# Designing a nanobody against a Devosia PRC-barrel domain-containing protein

Target sequence: MRKILVVAFVFCFWNGVVSAQEYDAPAIILTDANASIAVLGLTVEQTVGKEVFDADGVVLGTVMRVIGDDQDTPTGLVLSTGRGTTIVELADTELINNRIVLSTPAD

Starting nanobody, numbered sequentially: EVQLVESGGGLVQPGGSLTLSCAASGFTVSTTEMAWYRQAPGKKRELVAFIIDSGSTFYMDSVKGRFTISRDNAKNSVYLQMNSLRAEDTAVYYCAAINMKEGKDSWGQGTLVTVSS

Modelled complex:
Amino acid sequence: MRKILVVAFVFCFWNGVVSAQEYDAPAIILTDANASIAVLGLTVEQTVGKEVFDADGVVLGTVMRVIGDDQDTPTGLVLSTGRGTTIVELADTELINNRIVLSTPAD
Amino acid sequence: EVQLVESGGGLVQPGGSLTLSCAASGFTVSTTEMAWYRQAPGKKRELVAFIIDSGSTFYMDSVKGRFTISRDNAKNSVYLQMNSLRAEDTAVYYCAAINMKEGKDSWGQGTLVTVSS
């Protein structure tokens, strides 16, 4: 229980999911299938069901829904993973060769 | 005619628990994506959790591990079990049926949850 919140260790354990401190903003589910997701160049309809990959090409999960601040302002993707669910910020993604890829900091 | 009626809200101490219920009529919960939203005074309505027709559940990070969405298909109802409540969970909670055109039309009137010592 003590986690350990000694926080550095927590970061190590959770690096397999997208970010250590993540989605804390209010959000709604985007329901307009034709709404555009600028960072990906896709509509909501085209984005739901796509797999999301990390920078090493490993599948992290499948997009179940797009969420955002309002119907015109997408901000995140809700993923179904092999272990449950997680949320990825759209600002951390890009479309590469028709795959949604998380952009990691340049190494 | 689609109706959603939320109930179970009330005043609860921090760290306490509460179960919200949403009774649906006019459509079948088991084949519909259902969600809980909440709205605190002066803030935008925000998604809390949703359950899709396959039964898979999804939670925003602010409630993950503390809240559980579920449904009872025989009662055509959806529930939100809220544990480890915090002051920032204070809001009016709304049940919604989600689809590309009709999600907004299928909201209830909401039930108030107040978390205060």
């Amino acid at each position: 229980m003590r986690k350990i919140l000694v926080v550095a260790f927590v970061f190590c354990f959770w690096n397999g999911v997208v970010s250590a401190q993540e989605y804390d903003a209010p959000a709604i589910i985007l329901t307009d299938a034709n709404a555009s997701i600028a960072v990906l160049g896709l509509t909501v309809e085209q984005t739901v069901g796509k797999e999301v990959f990390d920078a090493d090409g490993v599948v992290l999960g499948t997009v179940m829904r797009v969420i955002g601040d309002d119907q015109d302002t997408p901000t995140g993707l809700v993923l179904s993973t092999g272990r449950g669910t997680t949320i990825v910020e759209l600002a951390d993604t890009e479309l590469i060769n028709n795959r949604i890829v998380l952009s990691t900091p340049a190494d | 005619e689609v109706q959603l009626v939320e109930s179970g809200g009330g005043l609860v101490q921090p760290g306490g628990s509460l179960t919200l219920s949403c009774a649906a009529s006019g459509f079948t919960v088991s084949t519909t994506e259902m969600a809980w939203y909440r709205q605190a005074p002066g803030k935008k309505r925000e998604l809390v959790a949703f359950i899709i027709d396959s039964g898979s559940t999804f939670y925003m990070d602010s409630v993950k591990g503390r809240f559980t969405i579920s449904r009872d298909n025989a009662k055509n109802s959806v529930y939100l079990q809220m544990n480890s409540l915090r002051a920032e969970d204070t809001a009016v909670y709304y049940c919604a049926a989600i689809n590309m055109k009709e999600g907004k039309d299928s909201w209830g009137q909401g039930t108030l949850v107040t978390v205060s010592s």

All structures and binding outcomes here are predicted by computer, not measured.

## 1. M100L/G103S

Binder M100 rests against target T31, while G103 has no steady partner. What do leucine and serine do at these CDR3 positions?

Result: Predicted binding is weaker. No reliable pose emerges, so contacts cannot explain why.

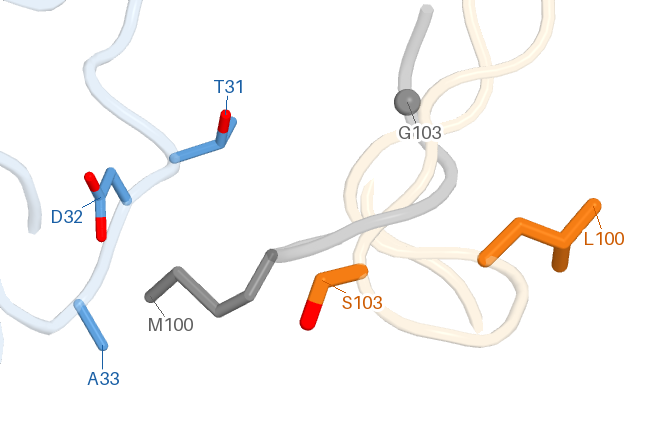
M100L/G103S overlaid on the parent pose, with old side chains gray, new ones orange and target T31, D32 and A33 blue. Only one of the repeated predictions is pictured each time, with dashes for its possible hydrogen bonds; the description keeps to bonds found in a majority of the models.

## 2. T31S/M100L/G103S

What if the same pair is joined by serine at the binder's own T31, a CDR1 residue without steady target contact?

Result: This design also underperforms in silico. Its placement is uncertain, and T31S does not rescue the pair.

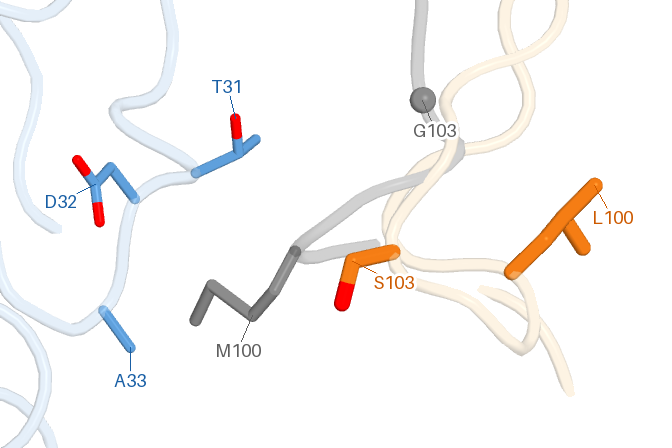
M100L/G103S overlaid on the parent pose near target T31, D32 and A33.

## 3. Y59F/M100V

Binder Y59 in CDR2 grazes target T85. What happens when it loses its hydroxyl and valine replaces M100, beside target T31?

Result: The modelled interaction gets weaker. Without a dependable pose, the cause stays open.

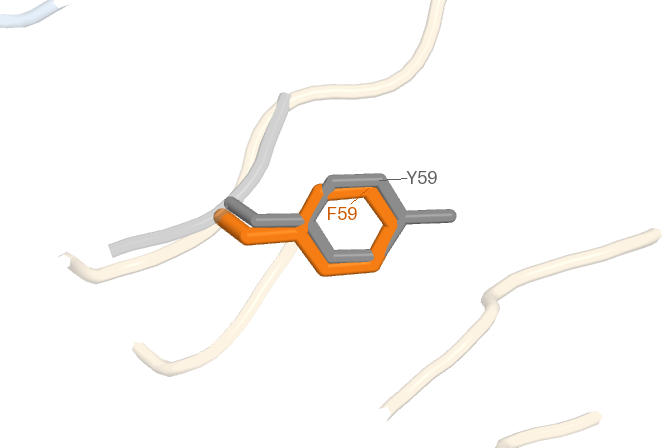
Y59F overlaid on the parent pose, with no target residue close enough to draw.

## 4. E33R/T57L/I98L

Binder E33 forms a salt bridge with target R65, T57 brushes target T85, and I98 meets target I29. How do an arginine and two leucines fare?

Result: The design is less likely to bind, by the model, and has no clear pose. Arginine may repel target R65, though that mutation is not isolated.

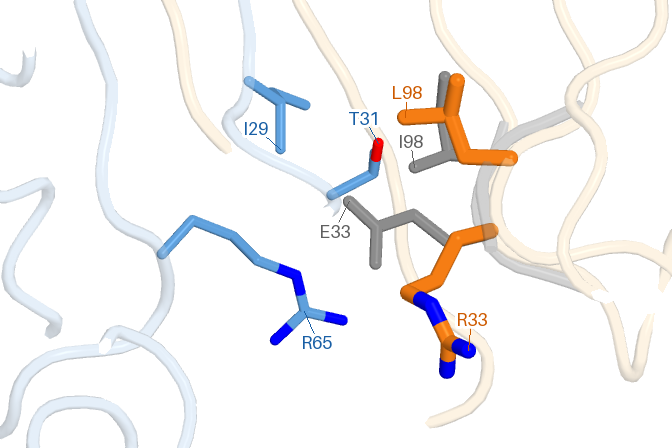
E33R/I98L overlaid on the parent pose near target I29, T31 and R65.

## 5. I52L/M100Y

Binder I52 in CDR2 only skims target M64 and R65, while M100 touches target T31. What do leucine and tyrosine change?

Result: Predicted binding is stronger, and this becomes the parent sequence. Binder L52 and F50 now lie against target M64, and Y100 reaches target V44, V48 and R65. The ring plausibly covers the valines and arginine's nonpolar stem, although either mutation could contribute.

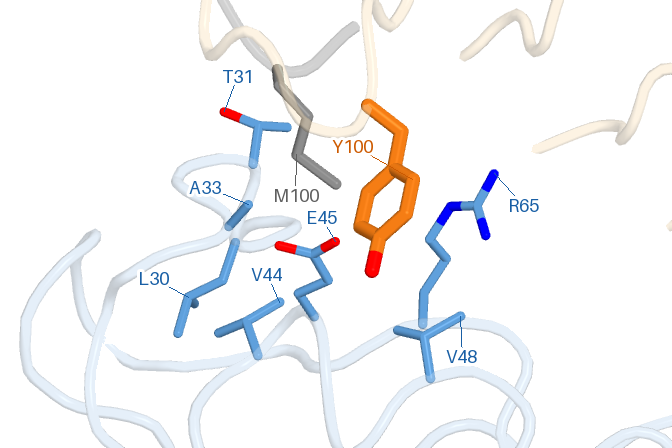
M100Y with target T31, V44, V48 and R65.

## 6. F58L/D105Q

Binder F58 in CDR2 covers target V78 and I87, and D105 in CDR3 touches target T31. What follows from leucine and glutamine here?

Result: The design is predicted to bind more weakly. L58 keeps both partners and adds target T85. Binder Q105 and G103 gain hydrogen bonds to target I29 and T31, respectively, but F50 loses target M64. The new bonds may not repay the lost aromatic packing.

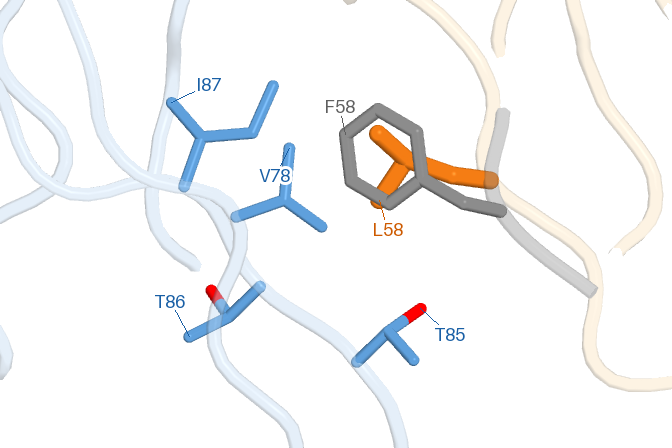
F58L with target V78, T85 and I87.

## 7. Y100L/D105E

Binder Y100 spans target V44, V48 and R65. What if it becomes leucine while D105, beside target T31, lengthens to glutamate?

Result: The modelled interaction gets much weaker, with no trustworthy pose. Leucine may be too small to stand in for the ring.

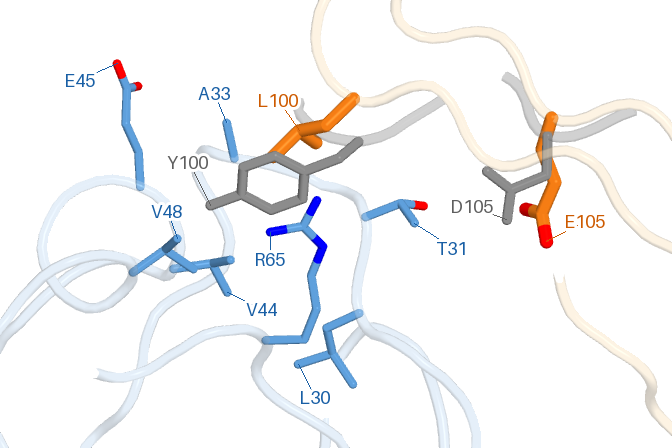
Y100L/D105E overlaid on the parent pose near target T31, V44, V48 and R65.

## 8. F50W/F58M/Y100I

Binder F50 touches target I29, M64 and V78; F58, target V78 and I87; and Y100, target V44, V48 and R65. How do tryptophan, methionine and isoleucine compare?

Result: The design underperforms badly in silico and cannot be placed reliably. Crowding at position 50 or the loss of two rings could be responsible.

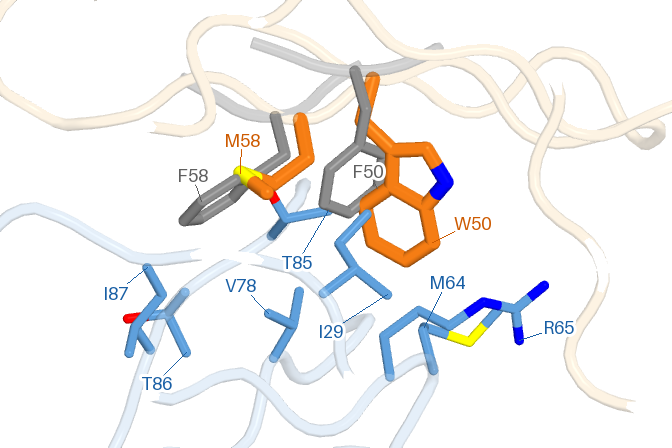
F50W/F58M with target I29, M64, V78 and I87.

## 9. F58L/Y100L/D105Q

What if design 6's mutations are combined with leucine at binder Y100, which touches target V44, V48 and R65?

Result: Predicted binding is weaker than for the parent sequence. Binder L58 and Q105 repeat their design 6 contacts, and F50 again loses target M64. L100 touches target T31 and R65 but neither valine, suggesting that it lacks the reach.

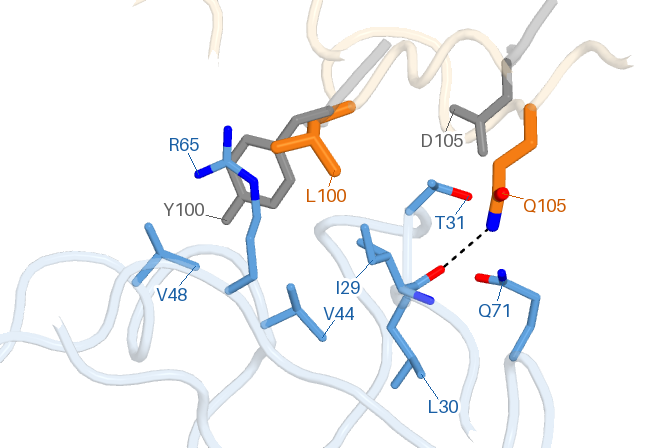
Y100L/D105Q with target I29, T31, V44, V48 and R65.

## 10. L52I/Y100L

Binder L52 leans on target M64. What happens when it reverts to isoleucine and leucine replaces Y100 over the target's valines?

Result: Binding is far less likely, by the model. No pose is convincing, and the gains of design 5 are probably undone.

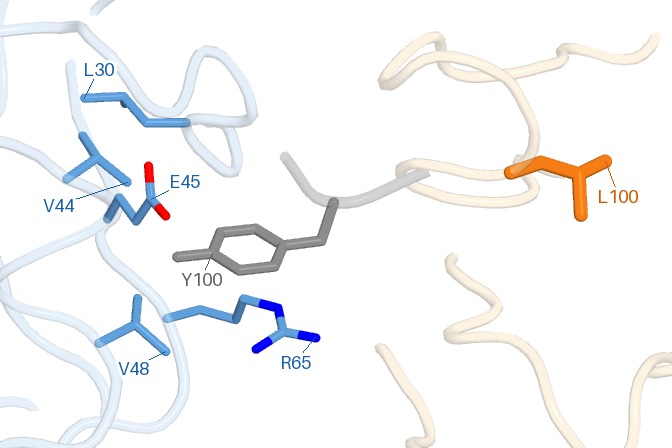
Y100L overlaid on the parent pose near target V44, V48 and R65.

## 11. F58W/I98Y

Binder F58 sits on target V78 and I87, and I98 on target I29. What do larger side chains do at both?

Result: Predicted binding is much weaker. The pose is unresolved, so crowding at either site is only a guess.

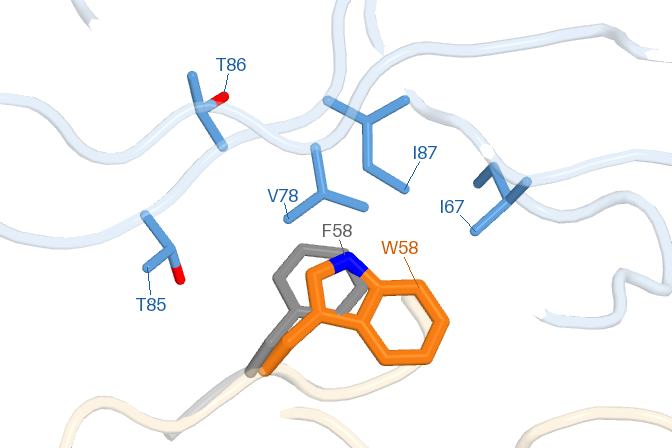
F58W overlaid on the parent pose near target I67, V78 and I87.

## 12. L52V/Y100L/D105E

What if binder L52, against target M64, shortens to valine alongside design 7's mutations?

Result: The design is predicted to bind far more weakly than the parent sequence, with no settled pose. Design 7 fares similarly, so valine need not be the cause.

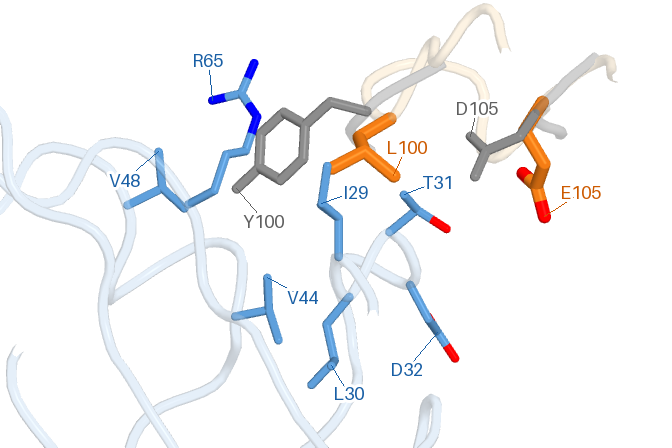
Y100L/D105E overlaid on the parent pose near target T31, V44, V48 and R65.

## 13. N99A/Y100W/D105E

Binder N99 grazes target T31, D105 rests against it, and Y100 covers target V44, V48 and R65. How does CDR3 respond to N99A/Y100W/D105E?

Result: The design outperforms in silico and becomes the parent sequence. W100 keeps tyrosine's partners and adds target T31 and E45. E105 hydrogen-bonds to target T31, while A99 makes no steady contact. The broader ring probably fits this surface better, but the three effects are not separated.

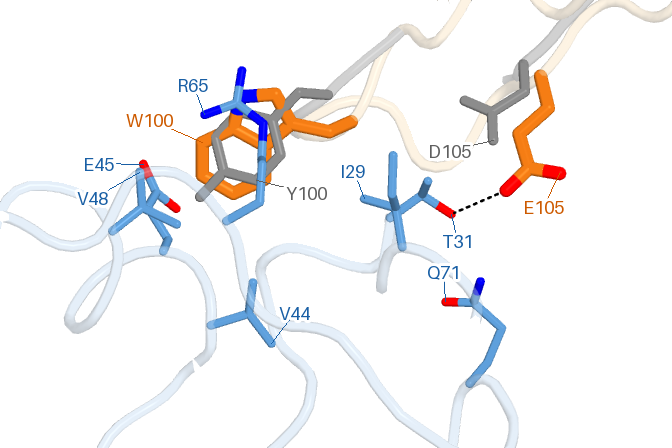
Y100W/D105E with target T31, V44, E45, V48 and R65.

## 14. A35P/F58W/G103E

Binder A35 brushes target I29, F58 covers target V78, T85 and I87, and G103 shares a backbone hydrogen bond with target T31. What do proline, tryptophan and glutamate bring?

Result: The modelled interaction gets far weaker, leaving no reliable pose. Proline might distort the backbone, tryptophan might crowd its site, or glutamate might repel target D32.

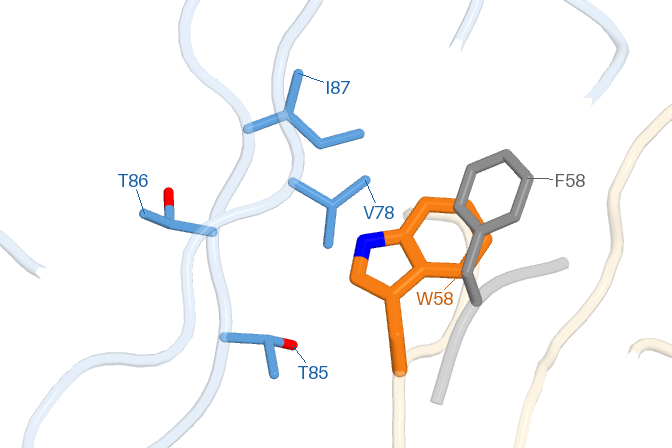
F58W with target V78, T85 and I87.

## 15. S54D/G103S

Binder S54 in CDR2 has no steady partner, and G103 bonds to the backbone of target T31. What if they become aspartate and serine?

Result: The design is predicted to bind more tightly and becomes the parent sequence. S103 keeps the backbone bond and adds a hydrogen bond to target D32, a plausible source of the gain. D54 makes no steady contact but could act indirectly. G103S also appears in designs 1 and 2, so its value may depend on the surrounding loop.

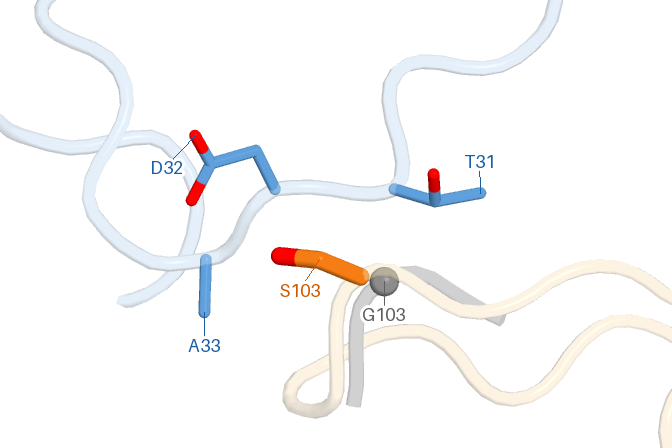
G103S with target T31, D32 and A33.

## 16. F50Y/F58W/W100S

Binder F50 and F58 both touch target V78, while W100 stretches across target T31, V44, E45, V48 and R65. How do tyrosine, tryptophan and serine fare?

Result: Predicted binding is much weaker, and the placement is uncertain. Serine probably leaves W100's patch uncovered, though the other mutations may also cost something.

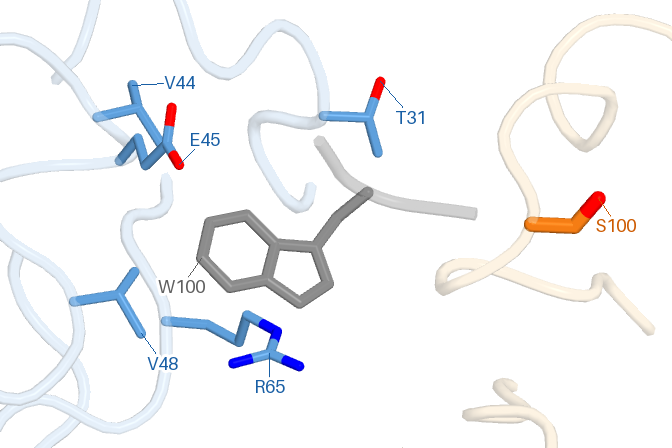
W100S overlaid on the parent pose near target T31, V44, E45, V48 and R65.

## What does this target want from a binder?

Design 15 is the best overall. It carries I52L/S54D/N99A/M100W/G103S/D105E, and its predicted binding is far stronger than at the start, with a confidently modelled interface.

Final sequence: EVQLVESGGGLVQPGGSLTLSCAASGFTVSTTEMAWYRQAPGKKRELVAFILDDGSTFYMDSVKGRFTISRDNAKNSVYLQMNSLRAEDTAVYYCAAIAWKESKESWGQGTLVTVSS

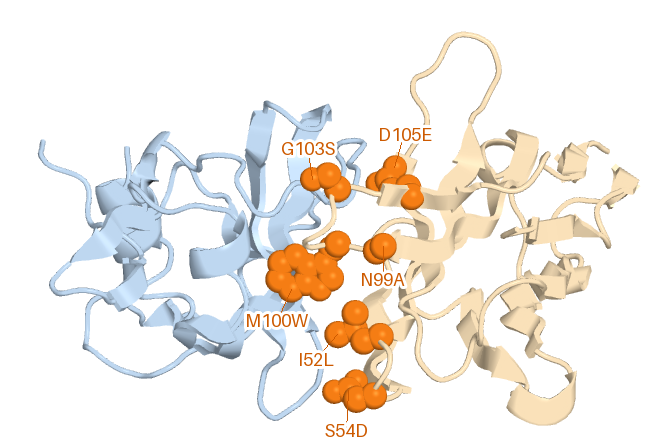
The final complex, with the target pale blue, the binder pale orange and changed side chains as orange spheres.

The predictions favor a large aromatic side chain at binder position 100, reaching target V44, V48 and R65. Nearby, they favor serine at 103 to bond with target T31 and D32, and accept glutamate at 105 against target T31. In CDR2 they favor nonpolar F50, L52 and F58, which together cover target I29, M64, V78 and I87.

Binder E33 supplies the negative charge opposite target R65. The framework also carries part of the modelled interface, though these positions go untested: Y37 and L47 grip target A27 to I29, M60 touches target Y23 and I87, and K44, D61 and K64 hydrogen-bond to the target backbone.

The predictions argue against small or branched aliphatic residues at binder position 100, replacing F58, and reversing the charge at 33. Every design with one of these changes underperforms in silico, though always alongside other mutations, so each warning remains an inference.